# A nanobody against a Bacteroidota rhodanese domain-containing protein

The site on this rhodanese domain-containing protein from Bacteroidota posed a mixed chemical problem. A glutamate sat beside tryptophans on a helix, with polar loops nearby, so a binder had to cover nonpolar surface while accommodating groups that would otherwise bond to water. All structures and outcomes here were computed, and none was measured.

Target sequence: MISTTFLSVKSQDNNSYDQLLQTYYKGTVELIKPAQLNHELETDSSIIILDTREKNEYKVSRLKNAIYAGYDNFNIKKFKNLPKDSKIVVYCSIGARSENIGEKLNSKGFNNVYNLYGGIFEWKNLGYPVYDSNSAETENVHVYSKEWGVWLEKGNKIYDK

Starting nanobody: QVQLVESGGGLVQAGGSLRLSCTASGYLSDFDIVAWYRQAPGKERELVAAIFSERVTAYADSVKGRFTISRDNTKNTVSLQMDSLKPEDTAVYYCNARFNKFFSSGSESFWGQGTQVTVSS

Predicted structure:
């Protein structure tokens, strides 16, 4: 008879992507799932999508019509003229950096801000399209490192440097 | 500045076990990702296992079910338990510790010197 203790010690497979996200999310910004965002984009061209990654990640690929906002050089003043009730979706690779940017937006009175659950990784893993700097659909996604690349299940992994 | 030291390598018969350990001159808990890589002669260095934060793990397909990565922050160690070893596991094993770029502007990782694992048939 195999004891539960031996089975728990023999857990030698990847944890789920949801479990990874639970360790990184503070829970401070309302979430939107990729399927919901994809559906809303079919009928609402006013949704503002902000890519909160580094420029080299954005250059590889991005969500359609995503605006480069950056993380380290994020400048809230660029958005000072947007109505505060504008629907804004922030994203990064997995949603951790973009949660921080969403907090900054909230602190400046924006009241309709969402963080894309699982970031561009989950978006691509669910089969939604990403686009290169020529607005052509691509399979390429920047994954930073070999460790992070484990969580991208579809597409071509483009490593940093 | 940060130095990583691996230990626990050696010669073992196929089917045997080894436990590798990695420690640092600073705190491993300061790093978001600690990973084991390996490199066989004439091959590229490949990811074997990684631990994110303190408890989320990922493994290469070739080692799933046989290897277990674990972290003990009170001992400042990350370990790789290697069971059911095969000759194709023969390699130099390296510890790598990396800051999570998602929370900082830096992208630094640090490597140990490596420890040899040799699995005889």
């Amino acid at each position: 008879m195999i004891s539960t203790t031996f089975l728990s010690v023999k857990s030698q497979d990847n944890n789920s992507y949801d479990q990874l996200l639970q360790t990184y999310y503070k829970g401070t910004v309302e979430l939107i799932k990729p399927a919901q965002l994809n559906h809303e984009l079919e009928t609402d061209s006013s949704i503002i999508i902000l890519d909160t990654r580094e420029k080299n990640e954005y250059k590889v690929s991005r969500l359609k019509n995503a605006i480069y906002a950056g993380y380290d050089n994020f400048n809230i003043k660029k958005f000072k003229n947007l109505p505060k009730d504008s629907k804004i979706v922030v994203y990064c690779s997995i949603g951790a950096r973009s949660e921080n940017i969403g907090e900054k937006l909230n602190s400046k009175g924006f009241n309709n801000v969402y963080n894309l659950y699982g970031g561009i990784f989950e978006w691509k893993n669910l089969g939604y399209p990403v686009y290169d700097s020529n607005s052509a659909e691509t399979e390429n996604v920047h994954v930073y490192s070999k460790e992070w690349g484990v969580w991208l299940e579809k597409g071509n992994k483009i490593y940093d440097k | 500045q940060v130095q990583l030291v691996e230990s626990g390598g050696g010669l073992v018969q196929a089917g045997g076990s080894l436990r590798l350990s990695c420690t640092a001159s600073g705190y491993l808990s300061d790093f978001d990702i600690v990973a084991w890589y390996r490199q066989a002669p004439g091959k590229e260095r490949e990811l074997v296992a990684a631990i994110f934060s303190e408890r989320v793990t990922a493994y290469a397909d070739s080692v799933k079910g046989r290897f277990t990565i674990s972290r003990d922050n009170t001992k400042n160690t990350v370990s790789l338990q290697m069971d059911s070893l095969k000759p194709e596991d023969t390699a130099v094993y390296y510890c790598n510790a990396r800051f999570n770029k998602f929370f900082s502007s830096g992208s630094e990782s640090f490597w140990g010197q490596g420890t040899q694992v040799t699995v005889s048939s």

Numbering is sequential along each chain and follows no antibody scheme. Each mutant was built from, and compared with, the best design so far, called the parent sequence.

## CDR2 and CDR3 at the tryptophan helix

F52L/T57P/F102Y altered both loops. In CDR2, F52 lay against target L20, E147, W148 and W151, while T57 hydrogen-bonded to target N15, partly backbone to backbone. In CDR3, F102 covered target I94, R97 and W148. The result was a large predicted loss, and the mutant could not be placed reliably. Proline lacks a backbone NH and may have disturbed the pairing at position 57, although its effect was not isolated.

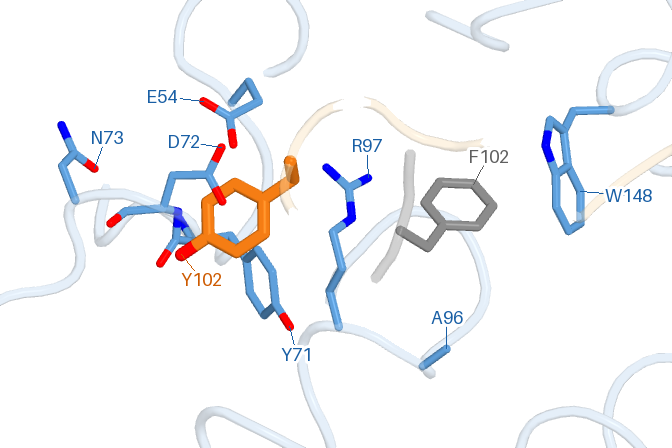
F102Y laid onto the parent's pose, with the old side chain gray, the new one orange and target residues, including Y71, R97 and W148, blue. Dashes in these pictures mark polar contacts in a single prediction; the discussion ignores those that don't recur across predictions.

F52L/F102N replaced the same rings, both neighbors of target W148, and left T57 alone. It was predicted to be strongly deleterious, again with no dependable binding geometry. Proline was therefore not needed for such a loss, and removing aromatic surface at either position may have sufficed.

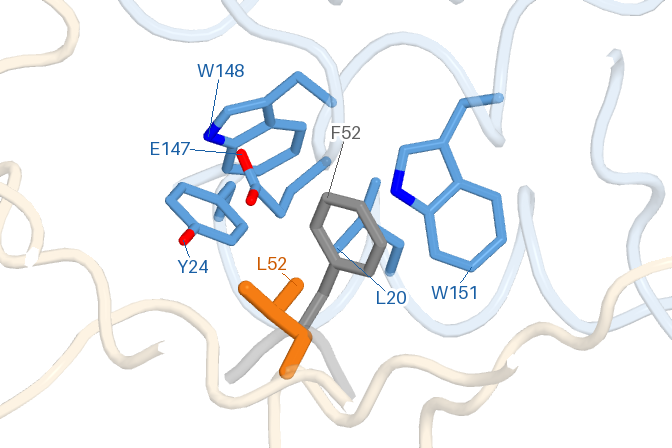
F52L among target L20, Y24, E147, W148 and W151.

R98Y/S104D changed CDR3, where R98 formed a salt bridge with target E147 and S104 grazed target D72. The modelled interaction got much weaker. In a shifted pose, Y98 only brushed target S145 and E147, while D104 made a backbone hydrogen bond with target Y144. Leaving the glutamate without its positive partner was a likely cost.

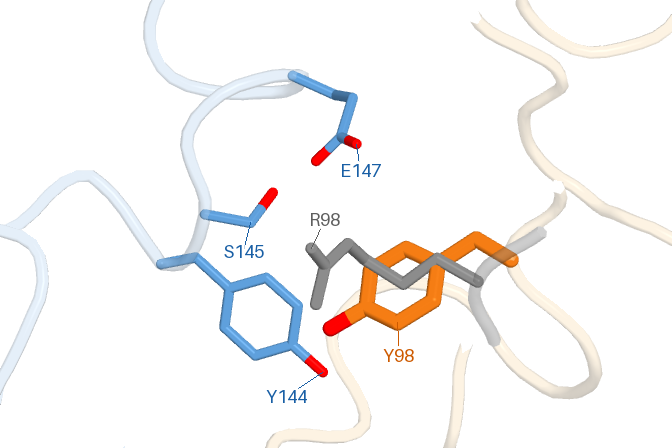
R98Y beside target Y144, S145 and E147.

I33T/F102P combined a change at CDR1 I33, which rested on target E147 and W148, with removal of the ring covering target I94, R97 and W148. This was predicted to be beneficial, and the mutant became the parent sequence. T33 stayed against target E147 and gained a hydrogen bond to W148, whereas P102 only skimmed target Y71 and R97. Binder S53 also settled against target Y24. A small hydroxyl-bearing residue may suit this partly polar spot, and proline may have stiffened CDR3, but neither change was tested alone.

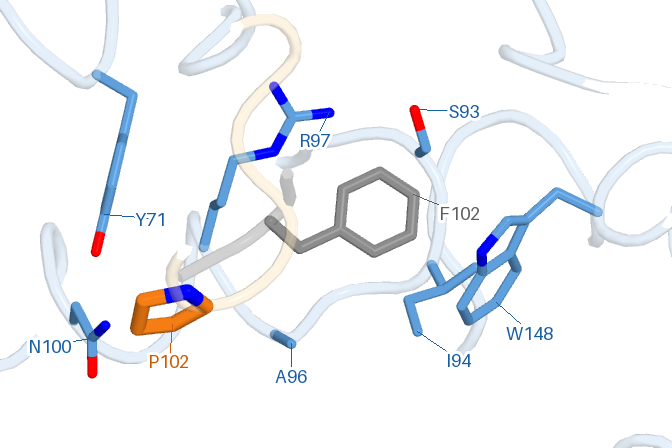
F102P near target Y71, I94, R97 and W148.

## CDR2 along the target's N-terminal segment

T57K/Y59R replaced the threonine paired with target N15 and a tyrosine that lay on target Q12 and D13 and made a backbone hydrogen bond with N14. A predicted loss followed. Neither new residue held a lasting contact, and the nanobody moved, separating its S53 from target T23 and Y24. Long, flexible cations seemed poorly suited to this close fit, despite the nearby aspartate.

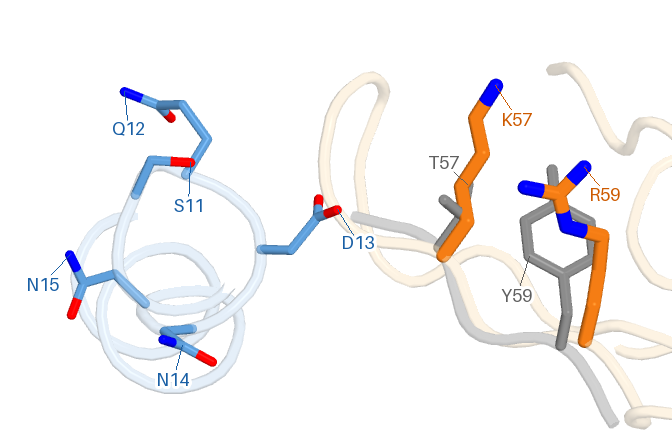
T57K and Y59R alongside target S11 through N15.

In V56L/A58M/P102H, the old valine had contacted target N15, L20 and W151, the alanine target V150 and W151, and the proline, lightly, target Y71 and R97. The combination was predicted to be highly deleterious. No trustworthy pose emerged, so crowding by the larger side chains remained only a possible explanation.

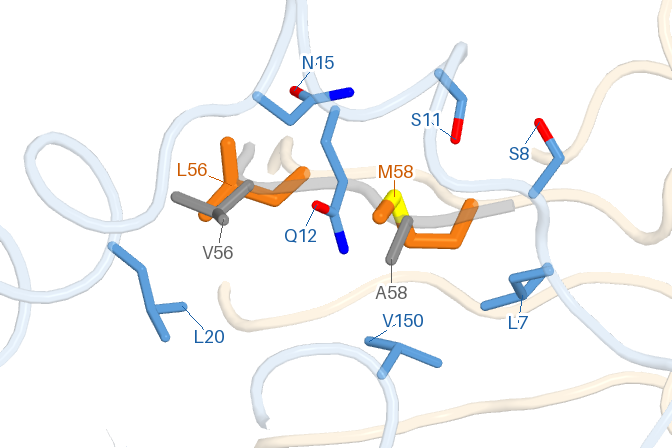
V56L and A58M near target Q12, N15, L20 and V150.

T33N/S53F exchanged hydroxyl-bearing residues: T33 hydrogen-bonded to target W148, and CDR2 S53 bonded to target T23 while touching Y24. The modelled interaction became far weaker. N33 still met target E147 but lacked the bond to W148, and F53 lay on target T23 and Y24 without a hydrogen bond. The pose moved, breaking the backbone pairing of binder T57 and the contacts of binder D32 with target Y24. The bulky ring may have displaced CDR2.

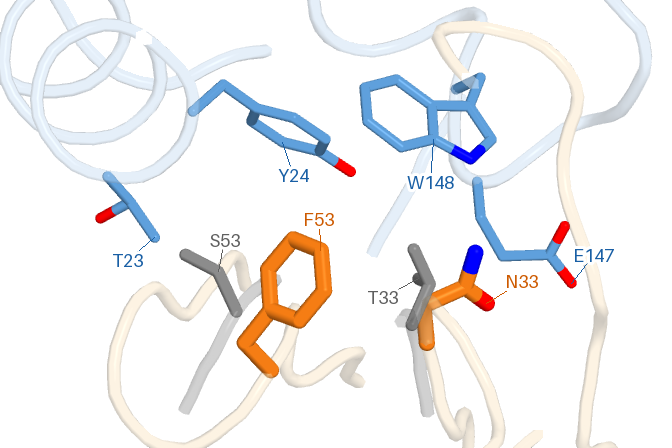
S53F and T33N with target T23, Y24, E147 and W148.

## The surface around target Y24 and A96

F52M/F103A altered the CDR2 ring spanning target L20 and the tryptophan helix, along with CDR3 F103, which leaned on target A96. It was predicted to be deleterious. M52 kept target E147, W148 and W151 but lost L20, and A103 made only glancing contact with target Y71, A96 and R97. Reduced nonpolar coverage at either position could account for this.

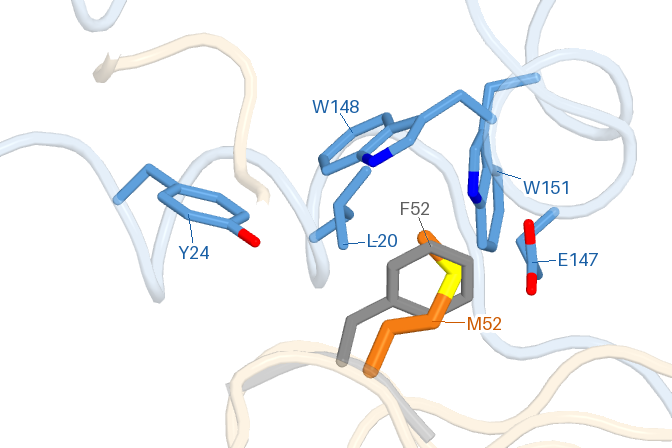
F52M surrounded by target L20, Y24, E147, W148 and W151.

R98G/F103Y replaced the arginine paired with target E147 and added a hydroxyl to the ring on target A96. The predicted loss was large. G98 had no persistent contact and the nanobody shifted, although Y103 reached target Y24 as well as A96. As with R98Y, the missing salt bridge probably outweighed the new contacts.

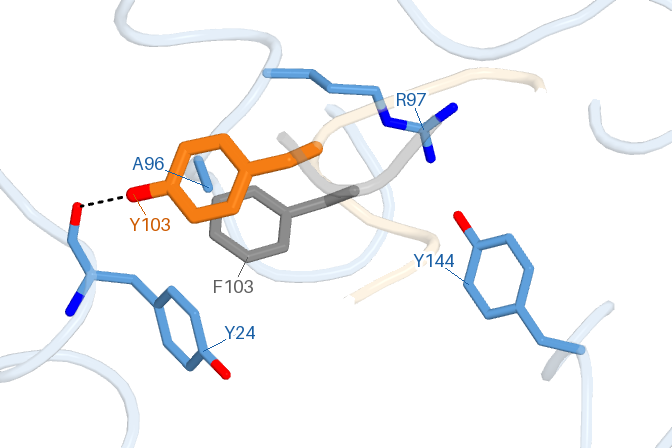
F103Y near target Y24, A96, R97 and Y144.

S53G/K101G/F103L trimmed the serine at target T23 and Y24, a CDR3 lysine with no stable partner, and the ring on target A96. The modelled interaction got stronger, and all three changes were carried forward. G53 hydrogen-bonded through its backbone to target Y24, L103 fitted against target Y24 and W148, and G101 grazed target Y144 and W148. Binder P102 now rested on that last pair, and binder S105 bonded to target D72. Meanwhile, binder D32 left target Y24 and binder T33 left target E147. The glycines may have let both loops settle closer, though the credit could not be divided among the changes.

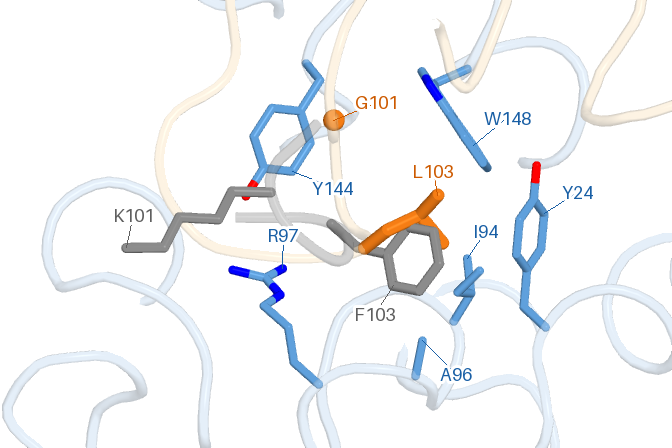
F103L and K101G with target Y24, A96, Y144 and W148.

## The helix around target E147 and its flanking loops

Y59Q/N96Q changed the CDR2 tyrosine lying along target Q12 to N14 and a CDR3 asparagine at the fringe of target E147. A large predicted loss resulted, with no reliable placement. Lost ring packing or crowding near the glutamate was plausible, but there were no contacts to distinguish them.

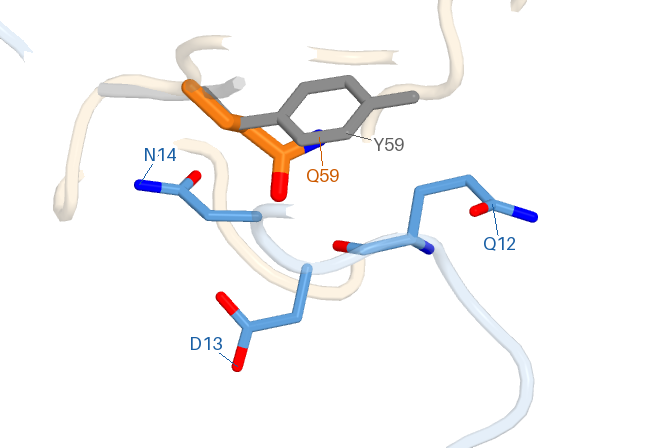
Y59Q laid onto the parent's pose beside target Q12, D13 and N14.

R98G/G101F/E108Y involved only CDR3: the salt-bridge partner of target E147, the glycine grazing target Y144 and W148, and a glutamate without sustained contact. This mutant was predicted to be strongly deleterious. F101 pressed against target Y144 and W148, but G98 and Y108 found no steady partner. The pose shifted, costing binder G53 its hydrogen bond and binder T57 its backbone pairing. Once more, added aromatic contact apparently could not replace the arginine.

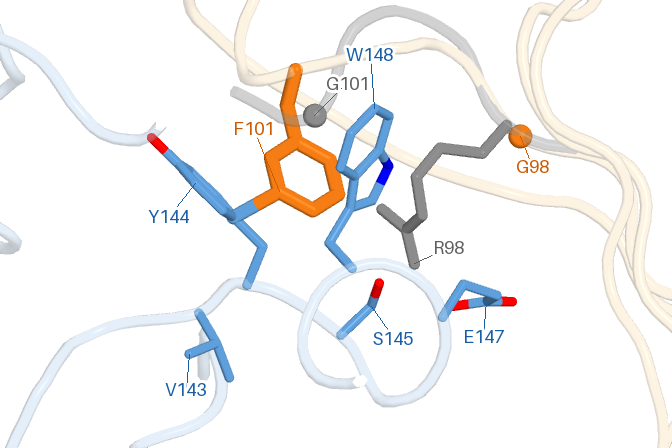
G101F and R98G near target Y144, S145, E147 and W148.

F52I/N100Y replaced the ring against target L20, E147, W148 and W151, plus a CDR3 asparagine that brushed target W148. The modelled interaction weakened greatly, and the binding geometry was uncertain. Branched isoleucine probably could not cover the same surface as phenylalanine, though the tyrosine may also have interfered.

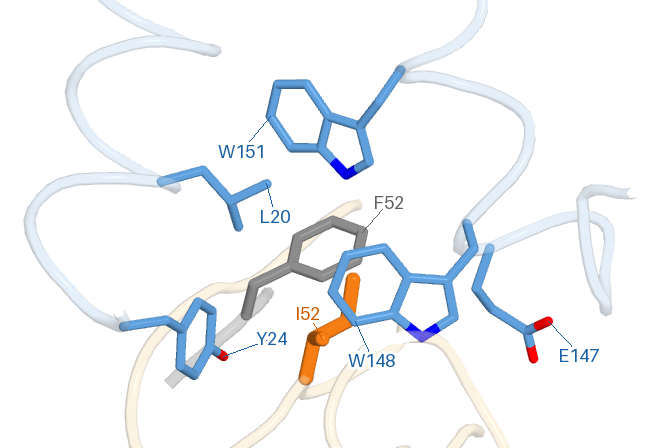
F52I among target L20, Y24, E147, W148 and W151.

F52L/Y59D changed the CDR2 aromatics that faced the tryptophan helix and target Q12 and D13, respectively. It brought a large predicted loss and no credible pose. Besides removing both rings, it may have set the new aspartate against the like charge of target D13.

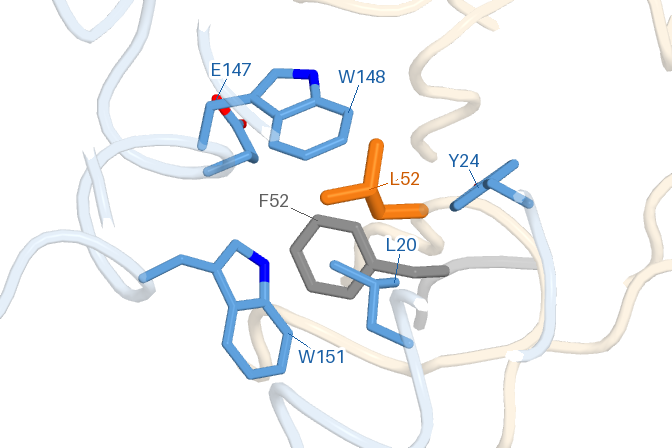
F52L with target L20, Y24, E147, W148 and W151.

F99K/E108Y changed two CDR3 residues, neither in steady contact with the target. The outcome was a predicted gain, and both changes were kept. The new side chains also lacked lasting contacts. Elsewhere, binder A58 reached target N14 and binder P102 reached target I94, while framework K64 and G65 lost their bonds to target D13 and Q12. These contacts did not clearly explain the gain, which may have arisen indirectly through loop shape or charge.

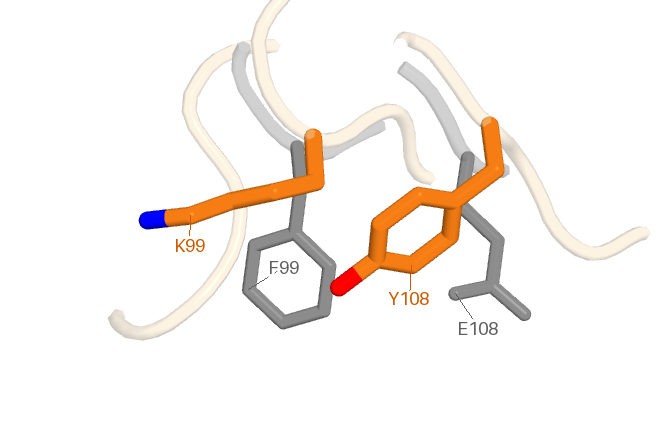
F99K and E108Y, with no target residue near enough to be drawn.

## The whole interface

The best design carried I33T/S53G/F99K/K101G/F102P/F103L/E108Y. Its modelled interaction was far stronger than that of the starting nanobody, and its interface was predicted with confidence.

Final sequence: QVQLVESGGGLVQAGGSLRLSCTASGYLSDFDTVAWYRQAPGKERELVAAIFGERVTAYADSVKGRFTISRDNTKNTVSLQMDSLKPEDTAVYYCNARKNGPLSSGSYSFWGQGTQVTVSS

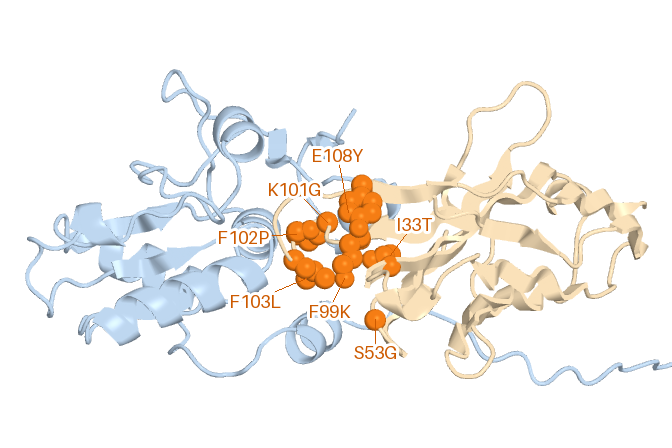
The final complex, with the target pale blue, the binder pale orange and side chains that differ from the start as orange spheres.

Because changes always came in groups, the preferences at single positions are inferences. The predictions favored a core of binder R98 paired with target E147, supported by a hydrogen bond from framework Y37, and binder F52 spanning target L20, W148 and W151. Every mutant that replaced R98 or F52 was predicted to be deleterious. Along CDR2, they favored compact V56 and A58, T57 paired with the backbone of target N15, and tyrosine at position 59.

Around that core, the predictions favored a small hydrogen-bonding side chain at binder position 33, glycines at 53 and 101, and nonpolar proline and leucine at 102 and 103 against the target's aromatic rings. Binder K99 and Y108 were favored together without direct contact. They disfavored leaving target E147 without its counter-charge, replacing the ring at binder position 52, and adding bulk or charge where CDR2 fitted closely against the target.